Substitutions in an antibody Fv against a winged helix-turn-helix protein

The target was a winged helix-turn-helix domain-containing protein from Halobacteriales: MSERQPAEWMCNLDERIMELLKREGWATARHIERTMRMNASKGRSYERLRMLTYAGLVAPIFEDSTMYELTREGQMYLAGELDAQHQPRPNPQAV

The starting Fv, with each chain numbered sequentially, was: VH: EVQLVQSGAEVKKPGSSVKVSCKASGYSFRIHTMHWVRQAPGQGLEWIGYILAIIDLRKYAQKFQGRVTLTSDKSTSTAYMELSSLRSEDTAVYYCARVRPTEGYMAVWGQGTTVTVSS VL: DIQMTQSPSSLSASVGDRVTITCRASEHIGNFVSWYQQKPGKVPKLLIYNANSLYEGVPSRFSGSGSGTDFTLTISSLQPEDVATYYCQHDLFMVYTFGQGTRLEIK

A model of the two together, with the target as the first chain:
């Protein structure tokens, strides 16, 4: 298995979220909060999901919910097949 | 059955702004990214950016950062592109195209909106 | 930003010829490449996605190959209706860049 190549802005929670998505197919920020054994409040998990979406590593699934799944890039990133090191820090816009 | 219908042609003076609309039907507007691509006369395709309506997330090509604003109205399934401080080199056909983020490709395009910037 | 450079910028070929157009990325982009056909006055039409997957409804004479940095669009037997400009495009990490285009004409 190739070593993952994370961007500078990525953190351990991002890795755990993507691993959860690979294992279970999808998750919400609430599900992440309930199942993670690290600091993963619903608010923080949503924030990480937005950053991962901006980076093209995850994407929302359903119109009426905030469920997320891995993208092609997310799958390849976890497998060490894609270099994310030079991805710029996401700048999510306020609503 | 998926359709993207854009607003009509615009003629603008340098220094002004233009706002182009793209009304979507036949798919789940909120979970697809709406992209904008332009094409100057006789030139190639140039990506501008996207908006992802469900989480109101935007990304812009570096060239357009600071001059473009992408917005959407989820209730009417309409995306908007506003380009400010227009110059003659902004004369182009502006297309919207929808993308499913997990697929990446642009299979559905609007008909295009011609924007002419002249003094 | 990742640049996409197409080659050649234009070419002429006869009906029935095998036509090859190449696209080179400035960085490794996996297989996240699409190919589009655009006829004069028309919107672009998707031909190939993920480097080598044929989009539904596209004639089987079109094919794509490559990964990493070097990609190829092939038309196995050129038809008169294939006169168009062809674009490659990457979408890695939801950042999009088109190649400059290749104009294809019939002799």
């Amino acid at each position: 298995m190739s070593e993952r190549q994370p961007a500078e802005w990525m953190c351990n929670l991002d890795e755990r979220i993507m691993e959860l998505l690979k294992r279970e197919g999808w998750a919400t920020a609430r599900h992440i909060e309930r199942t993670m054994r690290m600091n993963a409040s619903k608010g923080r998990s949503y924030e990480r999901l937005r950053m991962l979406t901006y980076a093209g590593l995850v994407a929302p699934i359903f119109e009426d919910s905030t469920m997320y799944e891995l993208t092609r890039e997310g799958q390849m990133y976890l497998a060490g097949e894609l270099d994310a090191q030079h991805q710029p820090r996401p700048n999510p816009q306020a609503v | 059955e998926v359709q993207l219908v854009q607003s009509g042609a615009e003629v603008k003076k340098p220094g002004s702004s233009v706002k182009v609309s793209c009304k979507a039907s036949g798919y789940s507007f909120r979970i697809h990214t709406m992209h904008w691509v332009r094409q100057a006369p006789g030139q190639g395709l140039e990506w501008i950016g996207y908006i992802l309506a469900i989480i109101d997330l935007r990304k812009y090509a570096q060239k357009f950062q600071g001059r473009v604003t992408l917005t959407s109205d989820k209730s009417t399934s309409t995306a908007y592109m506003e380009l400010s401080s227009l110059r003659s080199e902004d004369t182009a056909v502006y297309y919207c195209a929808r993308v499913r983020p997990t697929e990446g490709y642009m299979a559905v395009w609007g008909q295009g909106t011609t924007v002419t910037v002249s003094s | 930003d990742i640049q996409m450079t197409q080659s050649p910028s234009s070419l002429s070929a006869s009906v029935g010829d095998r036509v090859t157009i190449t696209c080179r990325a400035s960085e490794h982009i996996g297989n996240f490449v699409s190919w589009y056909q655009q006829k004069p006055g028309k919107v672009p039409k998707l031909l190939i996605y993920n480097a080598n997957s044929l989009y539904e409804g596209v004639p089987s004479r079109f094919s794509g190959s490559g990964s990493g940095t070097d990609f190829t669009l092939t038309i196995s037997s050129l038809q008169p209706e294939d006169v168009a400009t062809y674009y490659c495009q990457h979408d890695l990490f939801m950042v999009y860049t088109f190649g400059q285009g290749t104009r294809l004409e019939i002799k």

Every structure and change in binding described here was computed, not measured.

Heavy-chain I55L together with light-chain N50Q was predicted to leave binding about as it was. The leucine kept the backbone hydrogen bond to target R50 and extended its packing from T53 to Y46, R50 and Y68. The glutamine lay against target R72 but lost the asparagine's hydrogen bond. A gain may have offset a loss, and the starting design remained the running best.

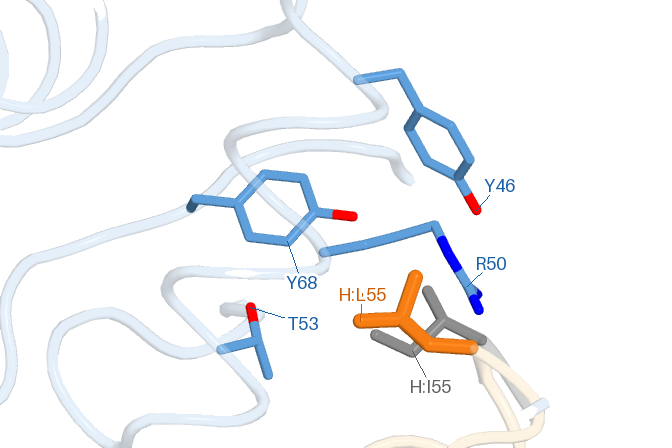
Heavy-chain I55L, with the old side chain in gray, the new one in orange and target Y46, R50, T53 and Y68 in blue. Throughout, dashed lines are the polar contacts of just the one model drawn; the text follows the consensus of the predictions, so the two can differ.

Modeling suggested that, with heavy-chain Y50L and light-chain F32Y, the binder lost a great deal of affinity. Heavy-chain Y50 had only grazed target T53 and Y54, whereas light-chain F32 had rested against target R72, E73, M76 and L82. The variant could not be placed reliably on the target, and neither substitution could be blamed alone.

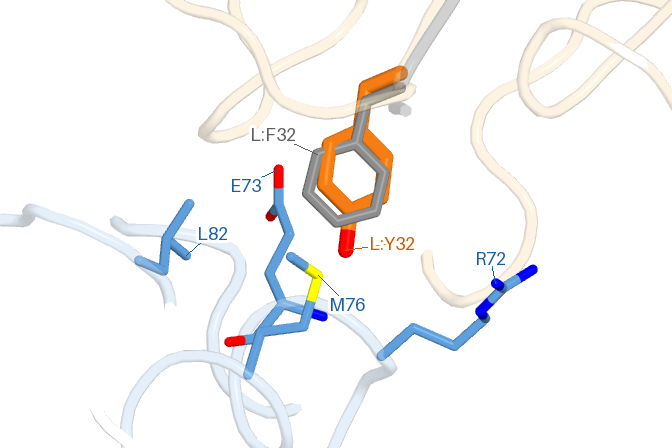
Light-chain F32Y beside target R72, E73, M76 and L82.

For the binder carrying heavy-chain R100T, predicted association was less favorable than for the running best. This CDR-H3 arginine had formed a salt bridge with target E69. Threonine, short and uncharged, made no lasting contact, so the missing charge pair was the likely cost.

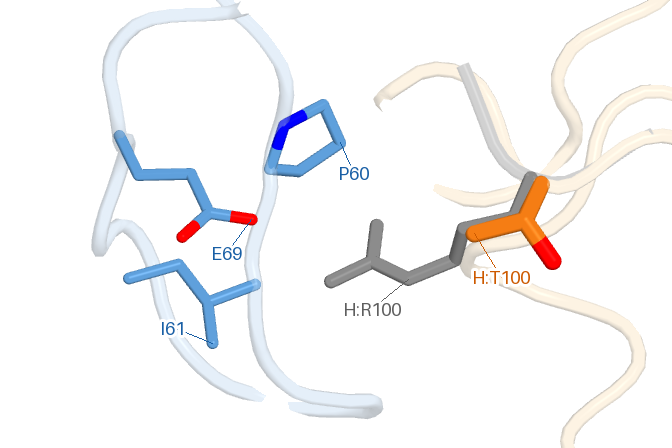
Heavy-chain R100T with target P60, I61 and E69.

On a quick look, heavy-chain K59Y seemed to hurt predicted binding badly. The lysine had lain along target Y54 and hydrogen-bonded to its backbone, while the variant had no convincing placement. A rigid ring probably could not reproduce what the flexible chain and its terminal amine had done.

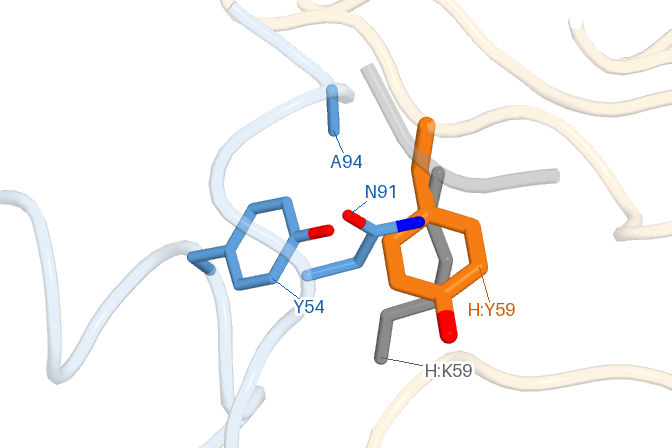
Heavy-chain K59Y with target Y54, N91 and A94.

Per the model, light-chain L92A probably lowered affinity by a large margin. The leucine, in CDR-L3, had met target L82, and with alanine no dependable complex emerged. That small hydrophobic contact may have mattered more than its size suggested, or the leucine may have helped shape the loop.

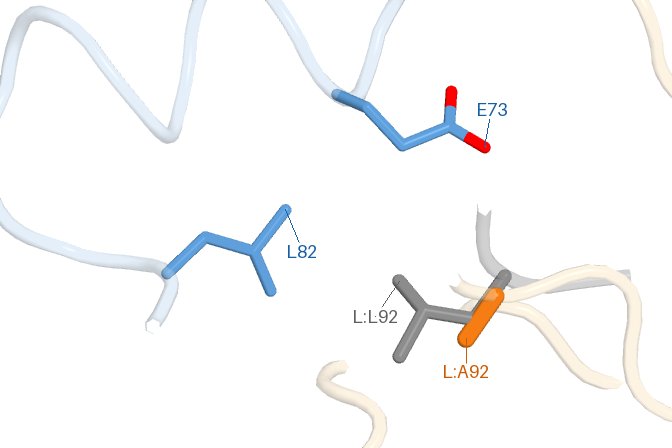
Light-chain L92A laid onto the earlier design's pose, with target E73 and L82.

The variant with heavy-chain R100Y and light-chain F93L had a looser predicted grip than the running best. The tyrosine gave up the salt bridge to target E69 and only brushed I61. The leucine kept most of the phenylalanine's contacts, including the backbone hydrogen bond to target E73, but lost A84. Packing by heavy-chain I31 and light-chain F32 also thinned. Given R100T, the lost salt bridge was a plausible cause, although F93L may have contributed.

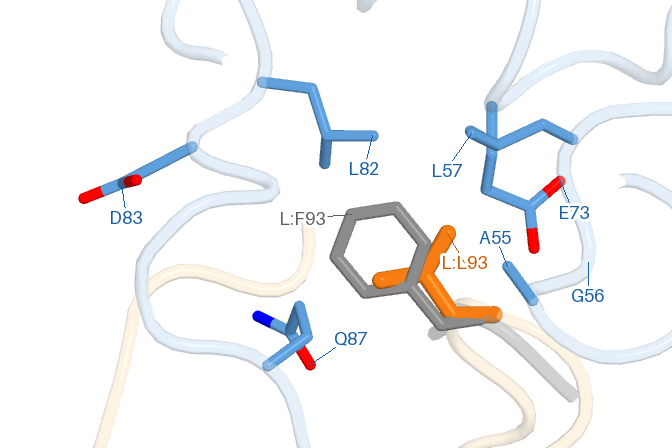
Light-chain F93L among target L57, E73, L82 and Q87.

Heavy-chain R30S was predicted to strengthen binding. The CDR-H1 arginine had leaned on target E63, which the serine hardly reached, and heavy-chain S28 lost its hydrogen bond to the same glutamate. In CDR-H2, however, I55 gained packing against target R50, and heavy-chain L57 against target A94. The local losses did not explain the improvement, though the heavy chain may have settled more comfortably. R30S was carried forward in the new running best.

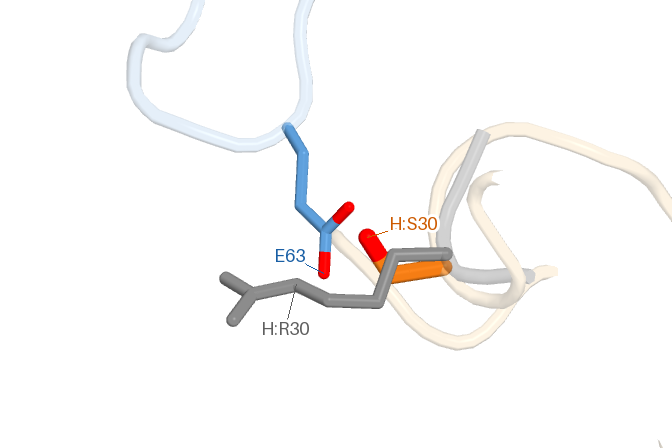
Heavy-chain R30S beside target E63.

Modeling suggested that, with heavy-chain I31Q and D56S, affinity fell sharply. The glutamine preserved the packing against target I61, F62 and E63 and added a hydrogen bond to the I61 backbone. The serine, like the aspartate, only skimmed target R50 and A94, while heavy-chain I55 lost its packing against R50. Burying a polar amide or removing a negative charge near that arginine might have been costly, but the contacts did not account for so large a drop.

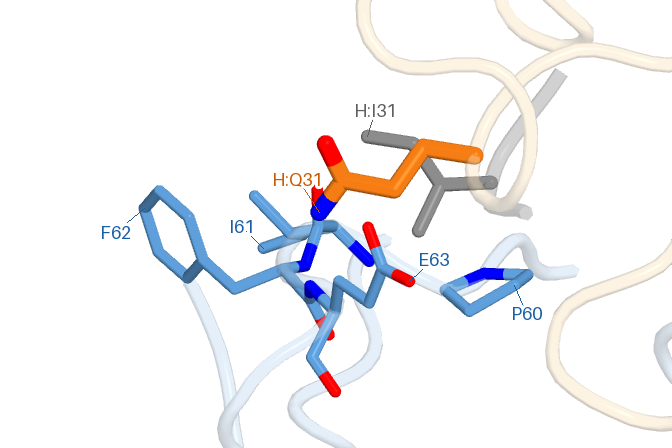
Heavy-chain I31Q with target P60, I61, F62 and E63.

For the binder carrying heavy-chain I55M, computed association was on par with the running best. Methionine retained the backbone hydrogen bond to target R50 and reached beyond R50 and T53 to Y46, L49 and Y68. Nearby, heavy-chain L57 traded target A94 for P92, and heavy-chain R58 picked up target V95. The cost of ordering a flexible side chain perhaps canceled the extra packing, and isoleucine stayed.

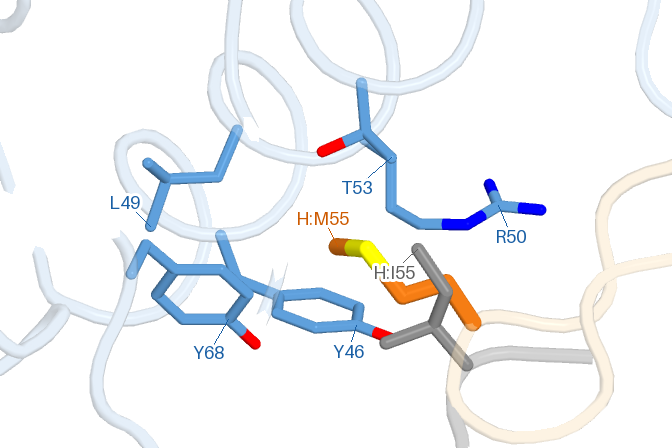
Heavy-chain I55M among target Y46, L49, R50, T53 and Y68.

At first glance, heavy-chain G104F appeared very damaging to predicted binding. The CDR-H3 glycine had sat just within reach of target R72, and the variant gave no trustworthy arrangement of the complex. There may have been no room for a ring, or the loop may have needed glycine's backbone freedom.

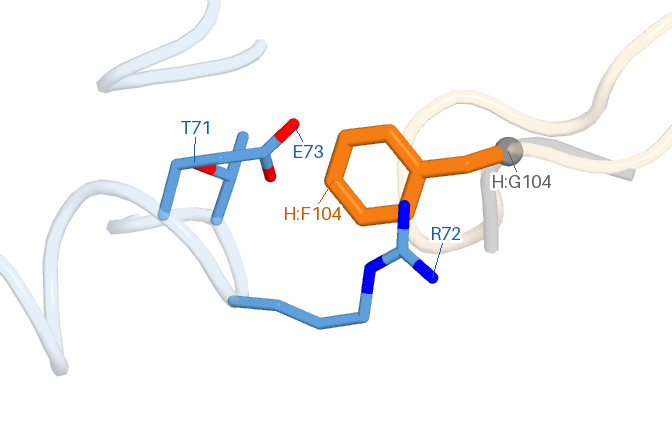
Heavy-chain G104F laid onto the earlier design's pose, with target T71, R72 and E73.

According to the model, heavy-chain I55V probably reduced affinity. The backbone hydrogen bond to target R50 survived, but the packing against R50 and T53 did not, and heavy-chain L57 shifted from target A94 to V95. One carbon smaller than isoleucine, valine seemed too short for this helical surface.

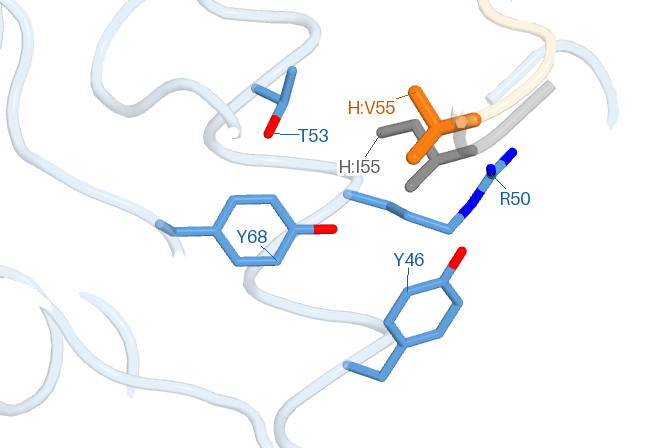
Heavy-chain I55V with target Y46, R50, T53 and Y68.

The light-chain Y96F variant's modeled hold on the target was looser than before. Neither residue touched the target consistently, and the only new contact was between light-chain F93 and target D83, which left the result unexplained. The hydroxyl may have had a structural role within the Fv.

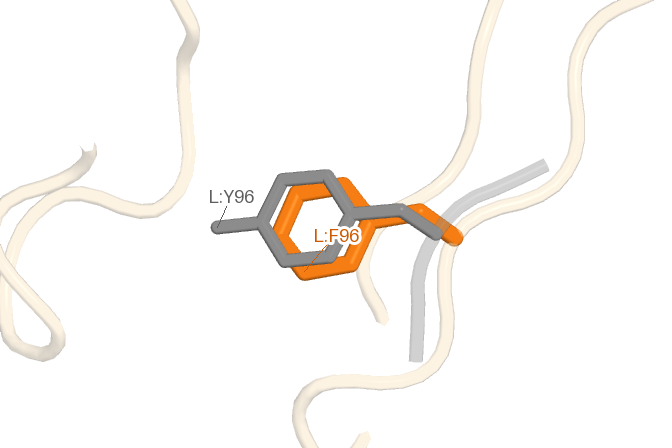
Light-chain Y96F, with no target residue close enough to be drawn.

Heavy-chain L52D together with light-chain L92F was predicted to weaken binding greatly. The two leucines had packed against target P60 and L82, respectively, and the variant found no well-defined binding position. A carboxylate would be a poor partner for a proline ring, and phenylalanine may have been too bulky, but the effects could not be separated.

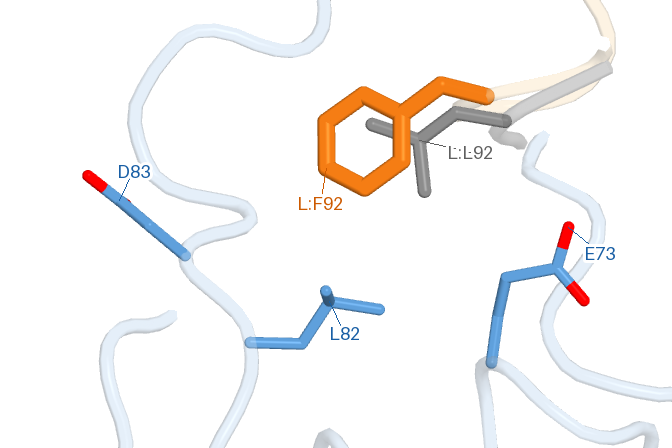
Light-chain L92F laid onto the earlier design's pose, with target E73, L82 and D83.

Modeling indicated that, with heavy-chain Y50H, the binder lost much of its affinity. The tyrosine's glancing contact with target T53 and Y54 disappeared, while light-chain F93 gained target D83. Such small changes hardly explained the loss. The tyrosine may have braced the neighboring loops, which would also fit the earlier variant containing Y50L.

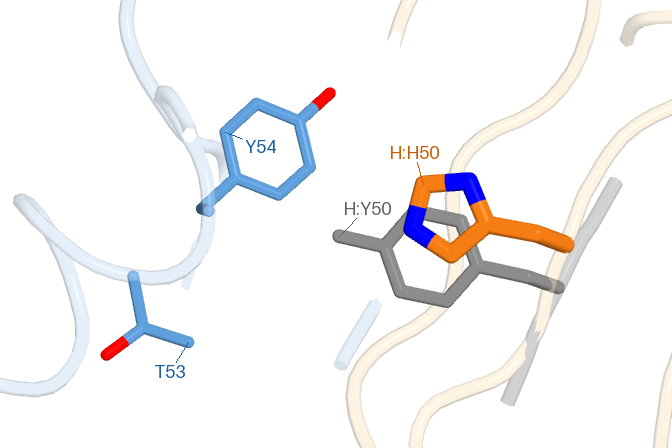
Heavy-chain Y50H beside target T53 and Y54.

For the binder carrying light-chain G30A, predicted association was favored over the running best. The CDR-L1 glycine had made no persistent contact, whereas alanine reached target M76. Light-chain F93 also gained target D83, although light-chain F32 lost target L82. The methyl group probably extended the hydrophobic contact and may have steadied the loop. G30A joined heavy-chain R30S in the running best.

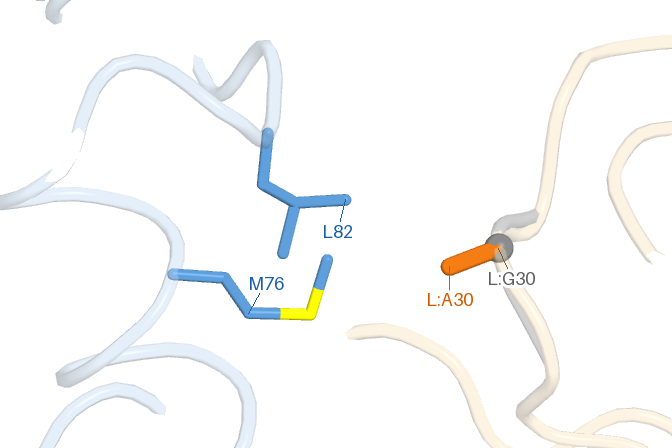
Light-chain G30A with target M76 and L82.

On a quick pass, light-chain N31D with D91N seemed to help predicted binding. Light-chain D91 had formed a salt bridge with target R72 while sitting close to the like charge of target E73. The neutral asparagine merely grazed E73, and light-chain position 31, previously without a stable contact, took over the bridge to R72. The heavy chain gave up some contacts: I31 with target I61, T102 with target T71, and the backbone hydrogen bond between E103 and target R72. Moving the charge likely preserved the attraction while easing the repulsion. Neither substitution was tried alone, and both entered the running best.

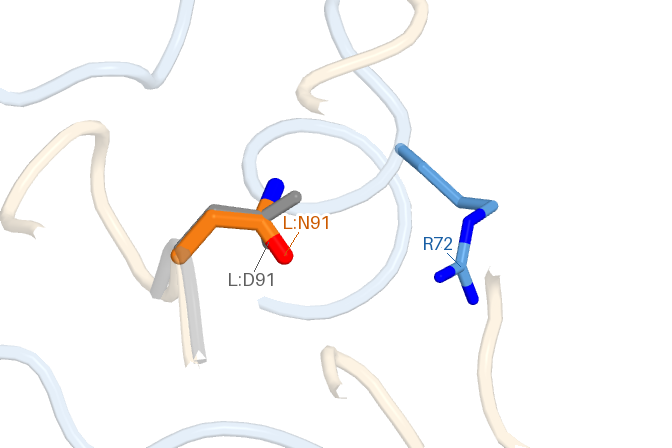
Light-chain D91N with target R72.

Per the model, light-chain F32S probably lowered affinity. In the running best, the ring covered target R72, E73, M76 and, once again, L82. Serine replaced all this with a hydrogen bond to E73. Light-chain N50 gained packing against target R72, but light-chain F93 lost its packing against target E73. The polar bond apparently could not repay the loss of a broad aromatic surface.

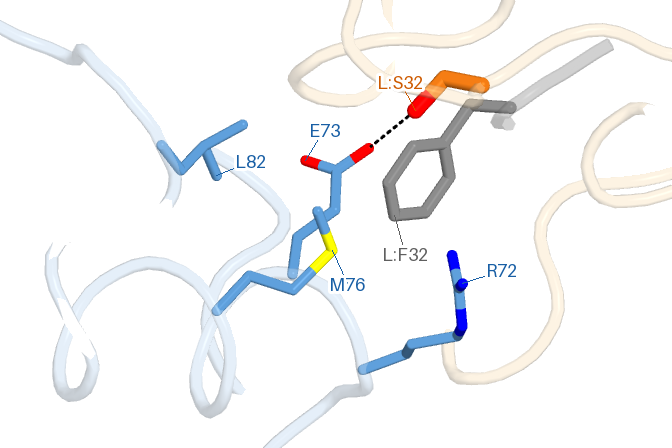
Light-chain F32S among target R72, E73, M76 and L82.

The variant with heavy-chain L52T and I55F had a far looser predicted grip than the running best. Threonine lost the contact with target P60. Phenylalanine kept the isoleucine's interactions, by then with target Y46, R50 and T53, and added Y68. At target E63, heavy-chain S28 regained its hydrogen bond while heavy-chain I54 lost its packing. Uncovering P60 would fit the earlier variant containing L52D, but crowding by the new ring could not be excluded.

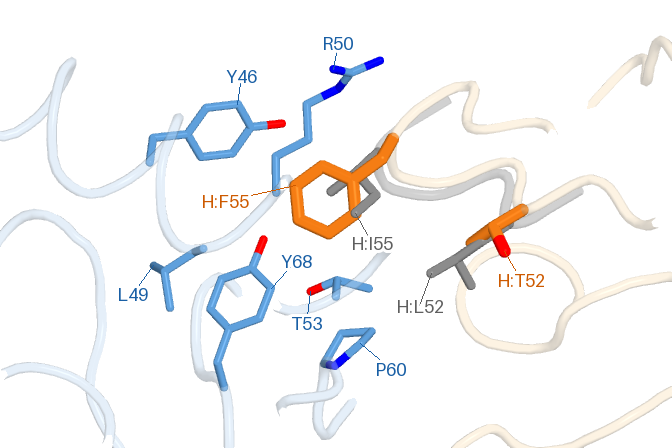
Heavy-chain I55F and L52T with target Y46, L49, R50, T53, P60 and Y68.

The best design overall carried heavy-chain R30S and light-chain G30A, N31D and D91N, and was predicted to bind far better than the start, with a confidently modeled interface: VH: EVQLVQSGAEVKKPGSSVKVSCKASGYSFSIHTMHWVRQAPGQGLEWIGYILAIIDLRKYAQKFQGRVTLTSDKSTSTAYMELSSLRSEDTAVYYCARVRPTEGYMAVWGQGTTVTVSS VL: DIQMTQSPSSLSASVGDRVTITCRASEHIADFVSWYQQKPGKVPKLLIYNANSLYEGVPSRFSGSGSGTDFTLTISSLQPEDVATYYCQHNLFMVYTFGQGTRLEIK

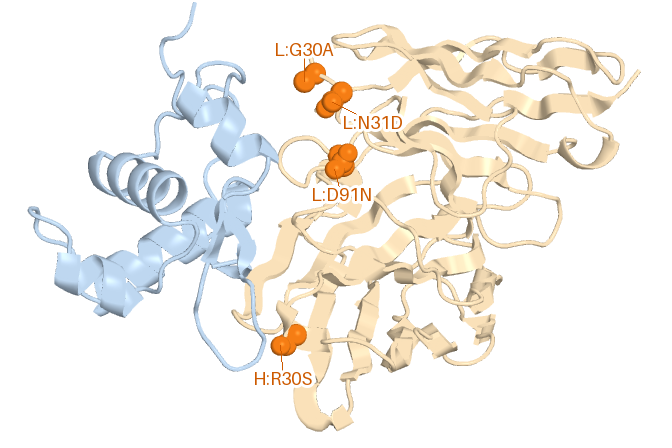
The whole final complex, with the target in pale blue, the binder in pale orange and the side chains that differ from the start as orange spheres.

On the heavy chain, the predictions favored aliphatic side chains: I31 against target F62 and E63, L52 and I54 over target P60, and I55 and L57 along the target helix bearing T53. Beside them, heavy-chain K59 bonded to the backbone of target Y54. Heavy-chain position 55 seemed to need at least isoleucine's reach, with no clear reward for more, and position 30 did better with serine than arginine. Heavy-chain R100 was preferred when tested, although its salt bridge to target E69 was not among the final contacts.

On the light chain, the predictions favored nonpolar cover for the patch around target M76 and L82, from a small A30, aromatic F32 and F93, and aliphatic L92. Target R72 was best served by a hydrogen bond from light-chain N50 and an acid at position 31, with position 91 left neutral near target E73.

The predictions argued against shrinking light-chain F32 or L92, putting rings at heavy-chain K59 or G104, and, less certainly, making heavy-chain L52 polar. They also favored keeping heavy-chain Y50 and light-chain Y96, even though these tyrosines made little or no contact with the target.